# Fitting a minibinder to a DUF3081 protein surface

A surface that mixes exposed aromatic rings with threonines and charged groups poses a chemical problem: a binder must cover the oily parts without stranding polar groups away from water. This site, on a DUF3081 domain-containing protein from unclassified Caudoviricetes, presented that mixture.

Target sequence: MREQLLKLLNRFIYGTEELHTTGEGDSEIWTIISTHREKTLVTVEFQKHRIYLYNHLGDKYYFDHPETEAELGNLVTFIITTKR

Starting 90-residue minibinder: MESPEEKLERFRRLIREVDEETAREAVQLAAELARQGEGNLAEVQLAYAQLINEDFDKRGLILLRAFRDAATDPRQREFFQALIEAVERQ

Predicted structure:
């Protein structure tokens, strides 16, 4: 699911943005940054039981780990919405 | 008669010009696509994600509210409500 999530997210990354991954498993963190403004737009933190999403406005969201394509699509939609 | 591929193309067309009247048609079409396969549902989700990403907050909100109102599963309703709120904060 994470590889598919990464592939889908990259479809929505603007030319002035980069998606970076660090760590693995229950400590994997993804960040989407604006290269033009040198600012983190959103952080996705993969924890054992949940995924945490932090946006640049200070909002925090929680998601179950996606087990279906529909759940994956929901997560993608939320990330790209909140990174704006 | 209409293939899932044709339904998906019609859905994409509908949401680009959606208003409160056509939002119900778009939601019904999404439900039909979802019953025909999970891959179709994923394409529906990516289509309205793209609409939101293209900065059509007014049209995106109309569509998201229609999805929320049609949802019978409380978890689905909460998801759409949270997404509506995220859009409105922009």
């Amino acid at each position: 699911m994470r590889e598919q999530l990464l592939k889908l997210l990259n479809r929505f990354i603007y030319g002035t943005e980069e998606l970076h991954t660090t760590g693995e498993g229950d400590s994997e963190i993804w960040t989407i940054i604006s290269t033009h403004r040198e600012k983190t737009l959103v952080t996705v933190e993969f924890q054992k039981h949940r995924i945490y999403l932090y946006n640049h406005l200070g909002d925090k969201y929680y998601f179950d780990h996606p087990e279906t394509e529909a759940e994956l699509g929901n997560l993608v939609t939320f990330i790209i919405t909140t990174k704006r | 008669m209409e293939s899932p591929e044709e339904k998906l193309e019609r859905f994409r067309r509908l949401i680009r010009e959606v208003d409160e009247e056509t939002a119900r048609e778009a939601v019904q079409l999404a439900a039909e696509l979802a019953r025909q396969g999970e891959g179709n549902l994923a394409e529906v989700q990516l289509a309205y994600a793209q609409l939101i990403n293209e900065d059509f907050d007014k049209r995106g909100l109309i569509l998201l509210r229609a999805f929320r109102d049609a949802a019978t599963d409380p978890r689905q309703r909460e998801f759409f409500q949270a997404l509506i709120e995220a859009v409105e904060r922009q």

All structures and outcomes here were computed, and none was checked by experiment. Each candidate was made by mutating the incumbent, the best binder so far.

## Candidate 1: A86I

Ala86, in binder helix 5, only grazed the target's Tyr61, Phe78 and Thr81. Isoleucine was predicted to boost binding greatly. It packed against all three and target Thr82, probably filling space that a methyl group left open. This candidate became the incumbent.

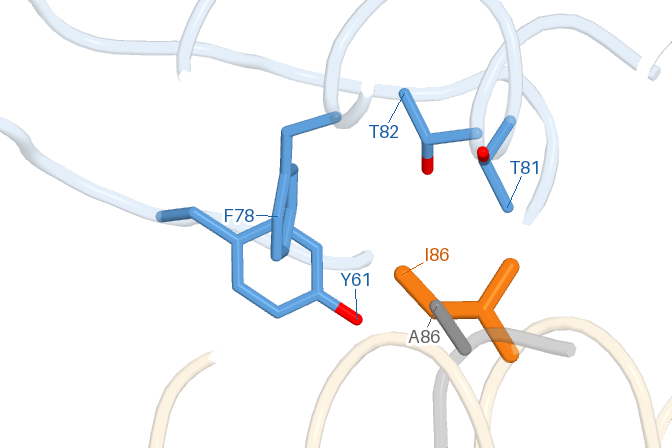
A86I beside target Tyr61, Phe78, Thr81 and Thr82, with the old side chain gray, the new one orange and target residues blue. Dashes in these pictures mark polar contacts in a single prediction; the description keeps to bonds found in a majority of the models.

## Candidate 2: D55R

Asp55, in a binder loop, formed a salt bridge with target Arg84. With the charge reversed, predicted affinity was much lower. Arg55 found no lasting partner, and the likely cost was trading attraction for repulsion.

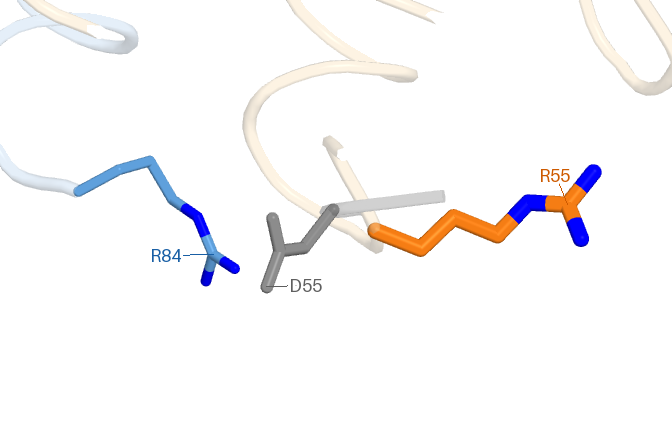
D55R with target Arg84.

## Candidate 3: R89L

Arg89, in binder helix 5, paired with the target's negatively charged Asp59. The leucine variant was far less likely to bind, by the model. It could not be placed reliably on the target, so loss of the salt bridge was only a plausible explanation.

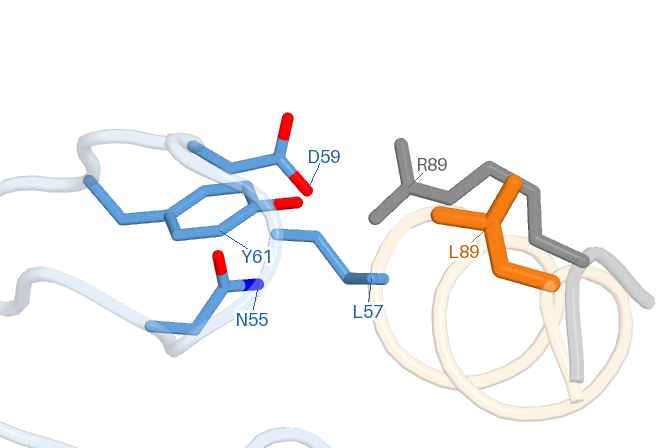
R89L overlaid on the earlier pose, near target Asn55, Leu57, Asp59 and Tyr61.

## Candidate 4: Q90Y

The binder's terminal Gln90 hydrogen-bonded to the target's Arg84 and Thr81 backbone. The predicted effect of tyrosine was strongly negative. The ring lay against target His56, Leu57 and Arg84, and the residue bonded to the Arg84 backbone. Wider contact apparently did not repay the loss of glutamine's hydrogen bonds.

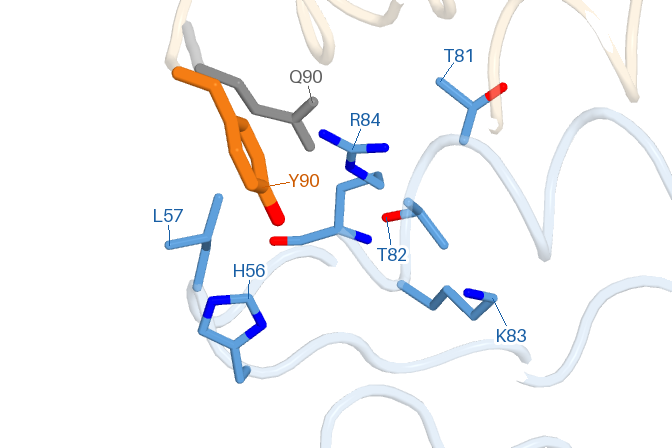
Q90Y among target His56, Leu57, Thr81 and Arg84.

## Candidate 5: F79D

Phe79, in binder helix 5, rested against target Asn74 and Phe78. Aspartate sharply reduced predicted binding. No dependable bound structure emerged, but replacing a ring with a charge beside an aromatic patch would be expected to sacrifice packing and make shedding water costly.

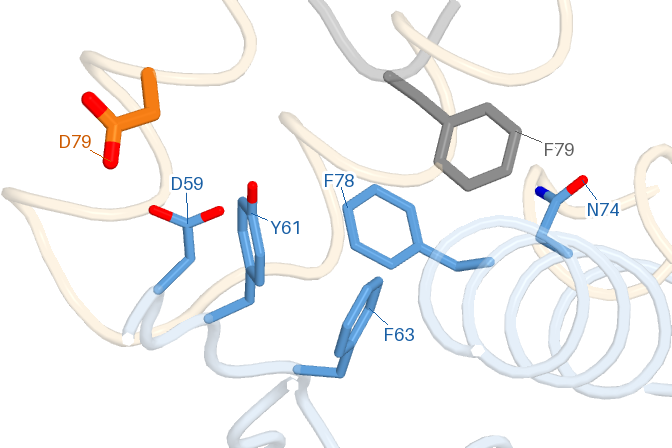
F79D overlaid on the earlier pose, near target Tyr61, Phe63, Asn74 and Phe78.

## Candidate 6: A49N + D55R

Ala49, in binder helix 3, sat against target Phe12 and Thr77, while binder Asp55 paired with target Arg84. Predicted affinity was far lower for the double mutant. Asn49 kept its neighbors, reached target Ile80 and hydrogen-bonded to Thr77, while Arg55 again lacked a partner. Because D55R alone had been very damaging, the effect of A49N remained unclear.

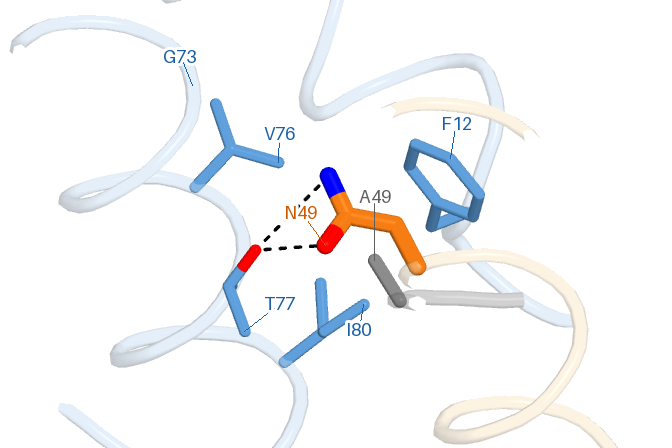
A49N with target Phe12, Thr77 and Ile80.

## Candidate 7: E38L + Q50A

In binder helix 3, Glu38 hydrogen-bonded to the backbone of target Glu69, and Gln50 leaned on target Phe12. Together, the mutations were predicted to diminish binding greatly. The bound arrangement was too uncertain to interpret, and neither mutation could be blamed separately.

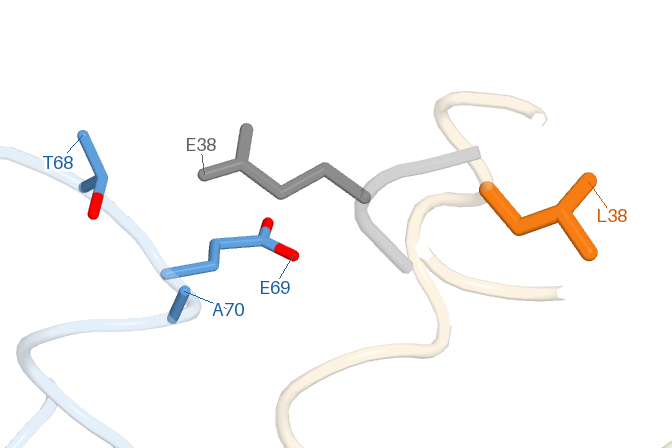
E38L near target Thr68, Glu69 and Ala70.

## Candidate 8: A42L

Ala42, in binder helix 3, made only glancing contact with target Glu69. Leucine improved predicted binding. It packed against Glu69, although binder Leu41 and Gln45 lost their packing with target Ala70. Glutamate has a hydrocarbon stem beneath its charge, which probably suited the longer nonpolar side chain. The incumbent now carried A42L + A86I.

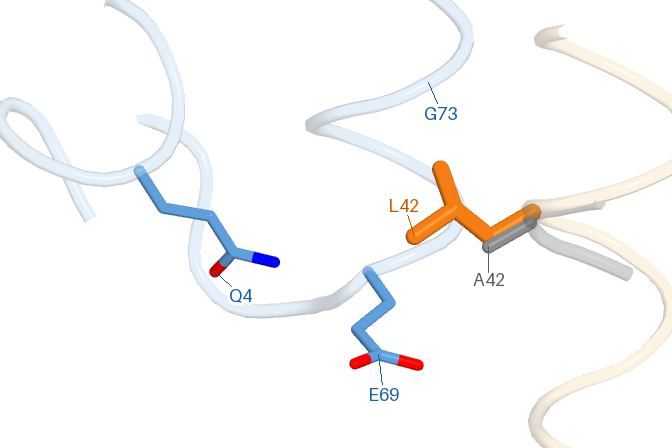
A42L with target Gln4, Glu69 and Gly73.

## Candidate 9: Y48A + F79L

Tyr48, in binder helix 3, covered target Thr77, and binder Phe79 met target Asn74 and Phe78. Removing both rings lowered predicted affinity. Leu79 retained both partners, whereas Ala48 had no stable contact. Lost packing at position 48 was a plausible cause, though a poorer leucine fit could have contributed.

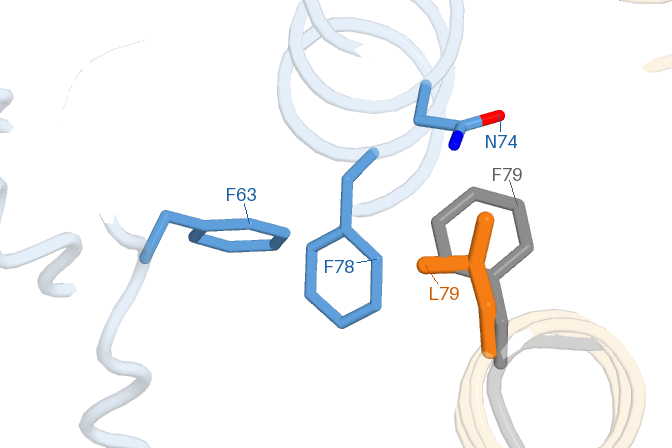
F79L beside target Phe63, Asn74 and Phe78.

## Candidate 10: E38N + I52V

In this incumbent's helix 3, Glu38 merely brushed target Glu69, and Ile52 packed against target Thr81. Predicted binding was essentially unchanged, and the incumbent stayed. Each new residue kept its predecessor's contact, suggesting that valine could do isoleucine's job. Gains elsewhere may have offset losses, which included binder Leu42's packing.

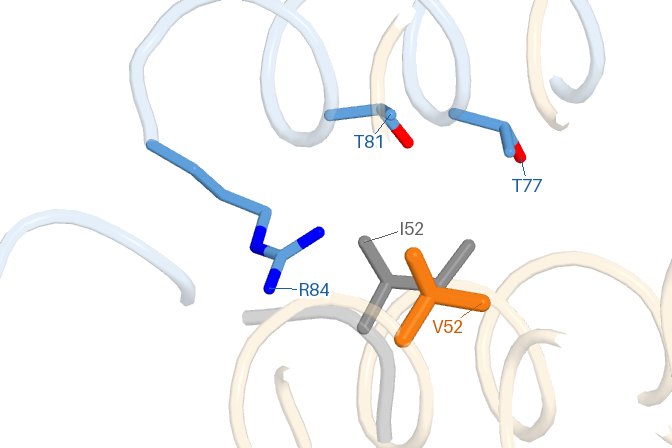
I52V with target Thr77, Thr81 and Arg84.

## Candidate 11: E38R

This mutation reversed the charge of binder Glu38, which scarcely reached target Glu69. The predicted effect was about neutral, and it was not kept. Arg38 was just as marginal, so the opposite charges apparently never came close enough to matter.

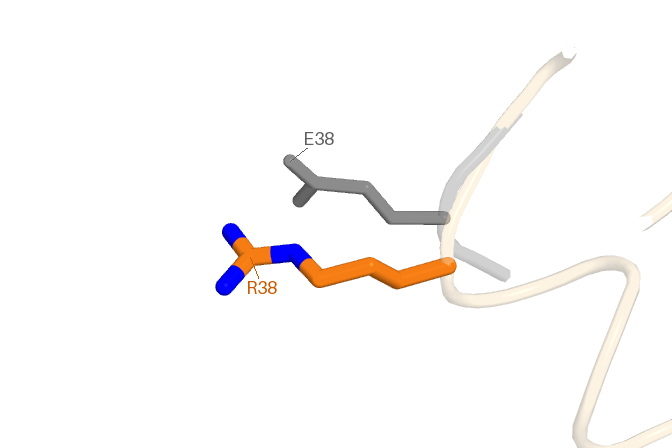
E38R, with no target residue close enough to draw.

## Candidate 12: F56G + I86A

Phe56, in a binder loop, lay against target Thr81 and Arg84, while binder Ile86 contacted target Tyr61, Phe78, Thr81 and Thr82. By the model, the double mutant was more likely to bind. It became the incumbent, keeping Leu42 and restoring the original Ala86.

Both smaller residues made only faint contact, while binder Glu38 regained hydrogen bonds to the backbone of target Glu69 and Ala70. The local contacts did not explain the gain. Since isoleucine had earlier beaten alanine, glycine may have let the loop settle differently, but F56G was never tried alone.

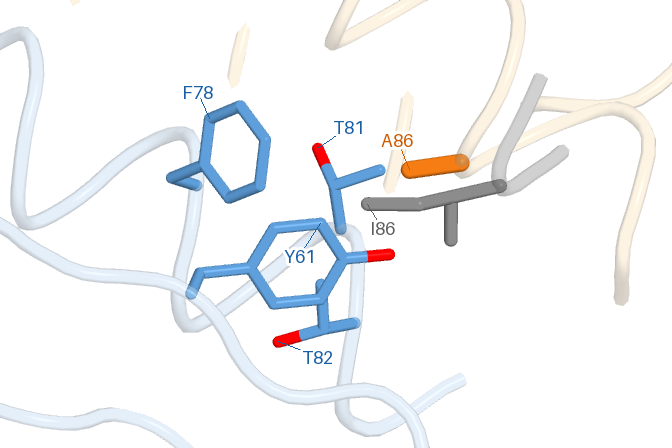
I86A beside target Tyr61, Phe78, Thr81 and Thr82.

## Candidate 13: L46F

Leu46, in binder helix 3, nestled against target Leu8 and Phe12. Phenylalanine was predicted to diminish binding. It kept those partners and added target Arg11 and Val76, while binder Glu38 lost its bonds to the target backbone. The bulkier ring may have nudged the helix out of its best fit.

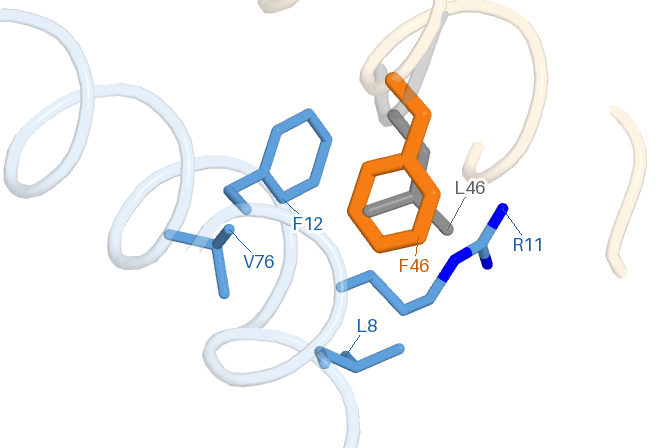
L46F among target Leu8, Arg11, Phe12 and Val76.

## Candidate 14: E38N

Binder Glu38 now hydrogen-bonded to the target's Thr68 and the backbone of Glu69 and Ala70, but also lay near Glu69's negative charge. Asparagine left predicted affinity about level and was not adopted. It held no steady contact, so relief from repulsion may have balanced the lost bonds.

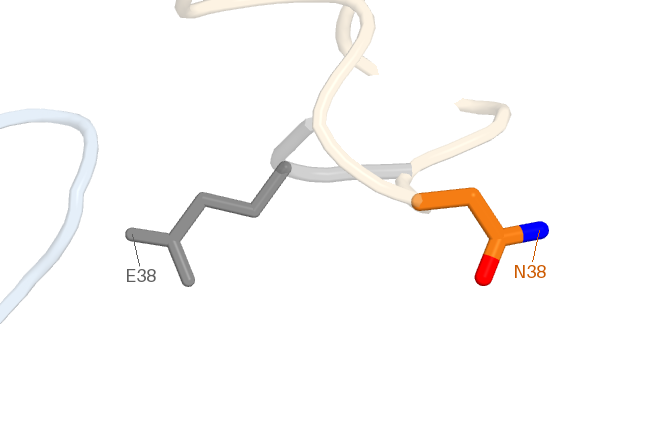
E38N, with the old binder overlaid on the new pose and no target residue close enough to draw.

## Candidate 15: G60T

Gly60, in binder helix 4, had no consistent contact with the target. Predicted binding hardly moved with threonine, and the incumbent stood. Thr60 found no partner either, presumably because it lay outside the interface.

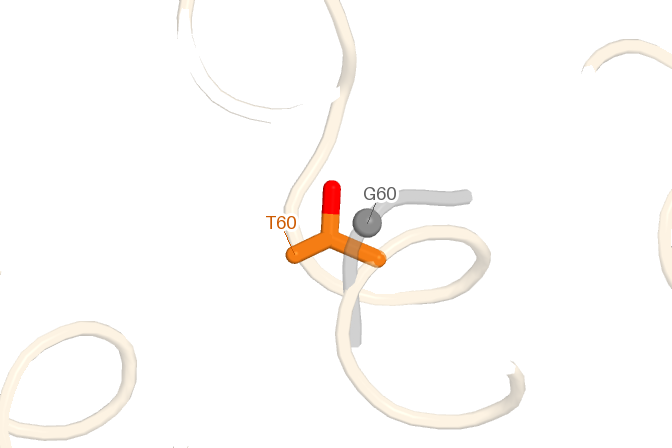
G60T, with no target residue near enough to show.

## Candidate 16: G39E

Gly39, in binder helix 3, lay at the edge of contact with target Glu69. The glutamate variant was about equally likely to bind, by the model, and was not retained. Glu39 remained peripheral, and binder Glu38 lost its bonds to the target backbone, again suggesting that they brought little net benefit.

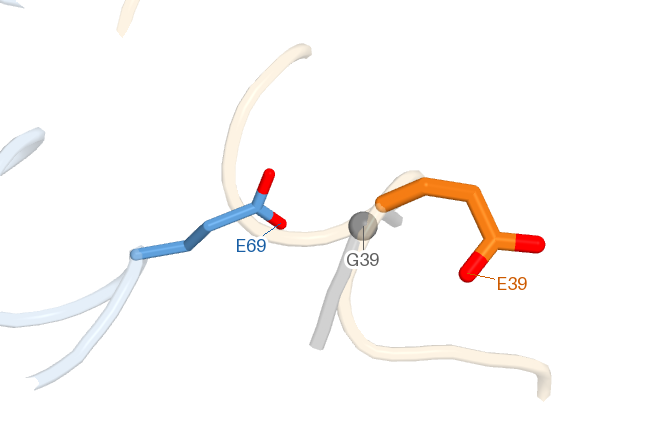
G39E near target Glu69.

## The best design and what the target favored

Candidate 12 was the best overall. It differed from the start by A42L + F56G, with much higher predicted affinity and a confidently modelled interface.

Final sequence: MESPEEKLERFRRLIREVDEETAREAVQLAAELARQGEGNLLEVQLAYAQLINEDGDKRGLILLRAFRDAATDPRQREFFQALIEAVERQ

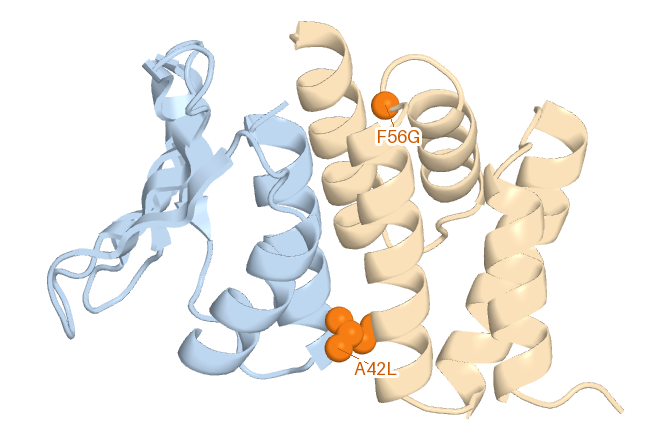
The final complex, with the target pale blue, the binder pale orange and side chains that differ from the start as orange spheres.

Binder helices 3 and 5 carried the modelled interface. Their Leu46, Ala49 and Gln50 covered target Phe12, while their Tyr48, Ile52, Phe79, Ala82 and Leu83 lined target Thr77, Phe78 and Thr81. Binder Gln45 and Asn53 added hydrogen bonds to target Asn74 and Tyr14, respectively.

In the binder, the predictions favored leucine at 42 and 46, retention of the Tyr48 and Phe79 pair, and glutamine at 90. Isoleucine helped at 86 alongside Phe56, but the best design did without it. They also favored complementary charges: Arg89 facing target Asp59, and an acidic loop residue facing target Arg84, a role that passed from Asp55 to Asp57 in the final design.

Binder positions 38, 39 and 60 tolerated the polar replacements tried. The predictions argued against aspartate at 79, breaking either salt bridge, and aromatic bulk at 46 or 90, where touching more of the target came with weaker predicted binding.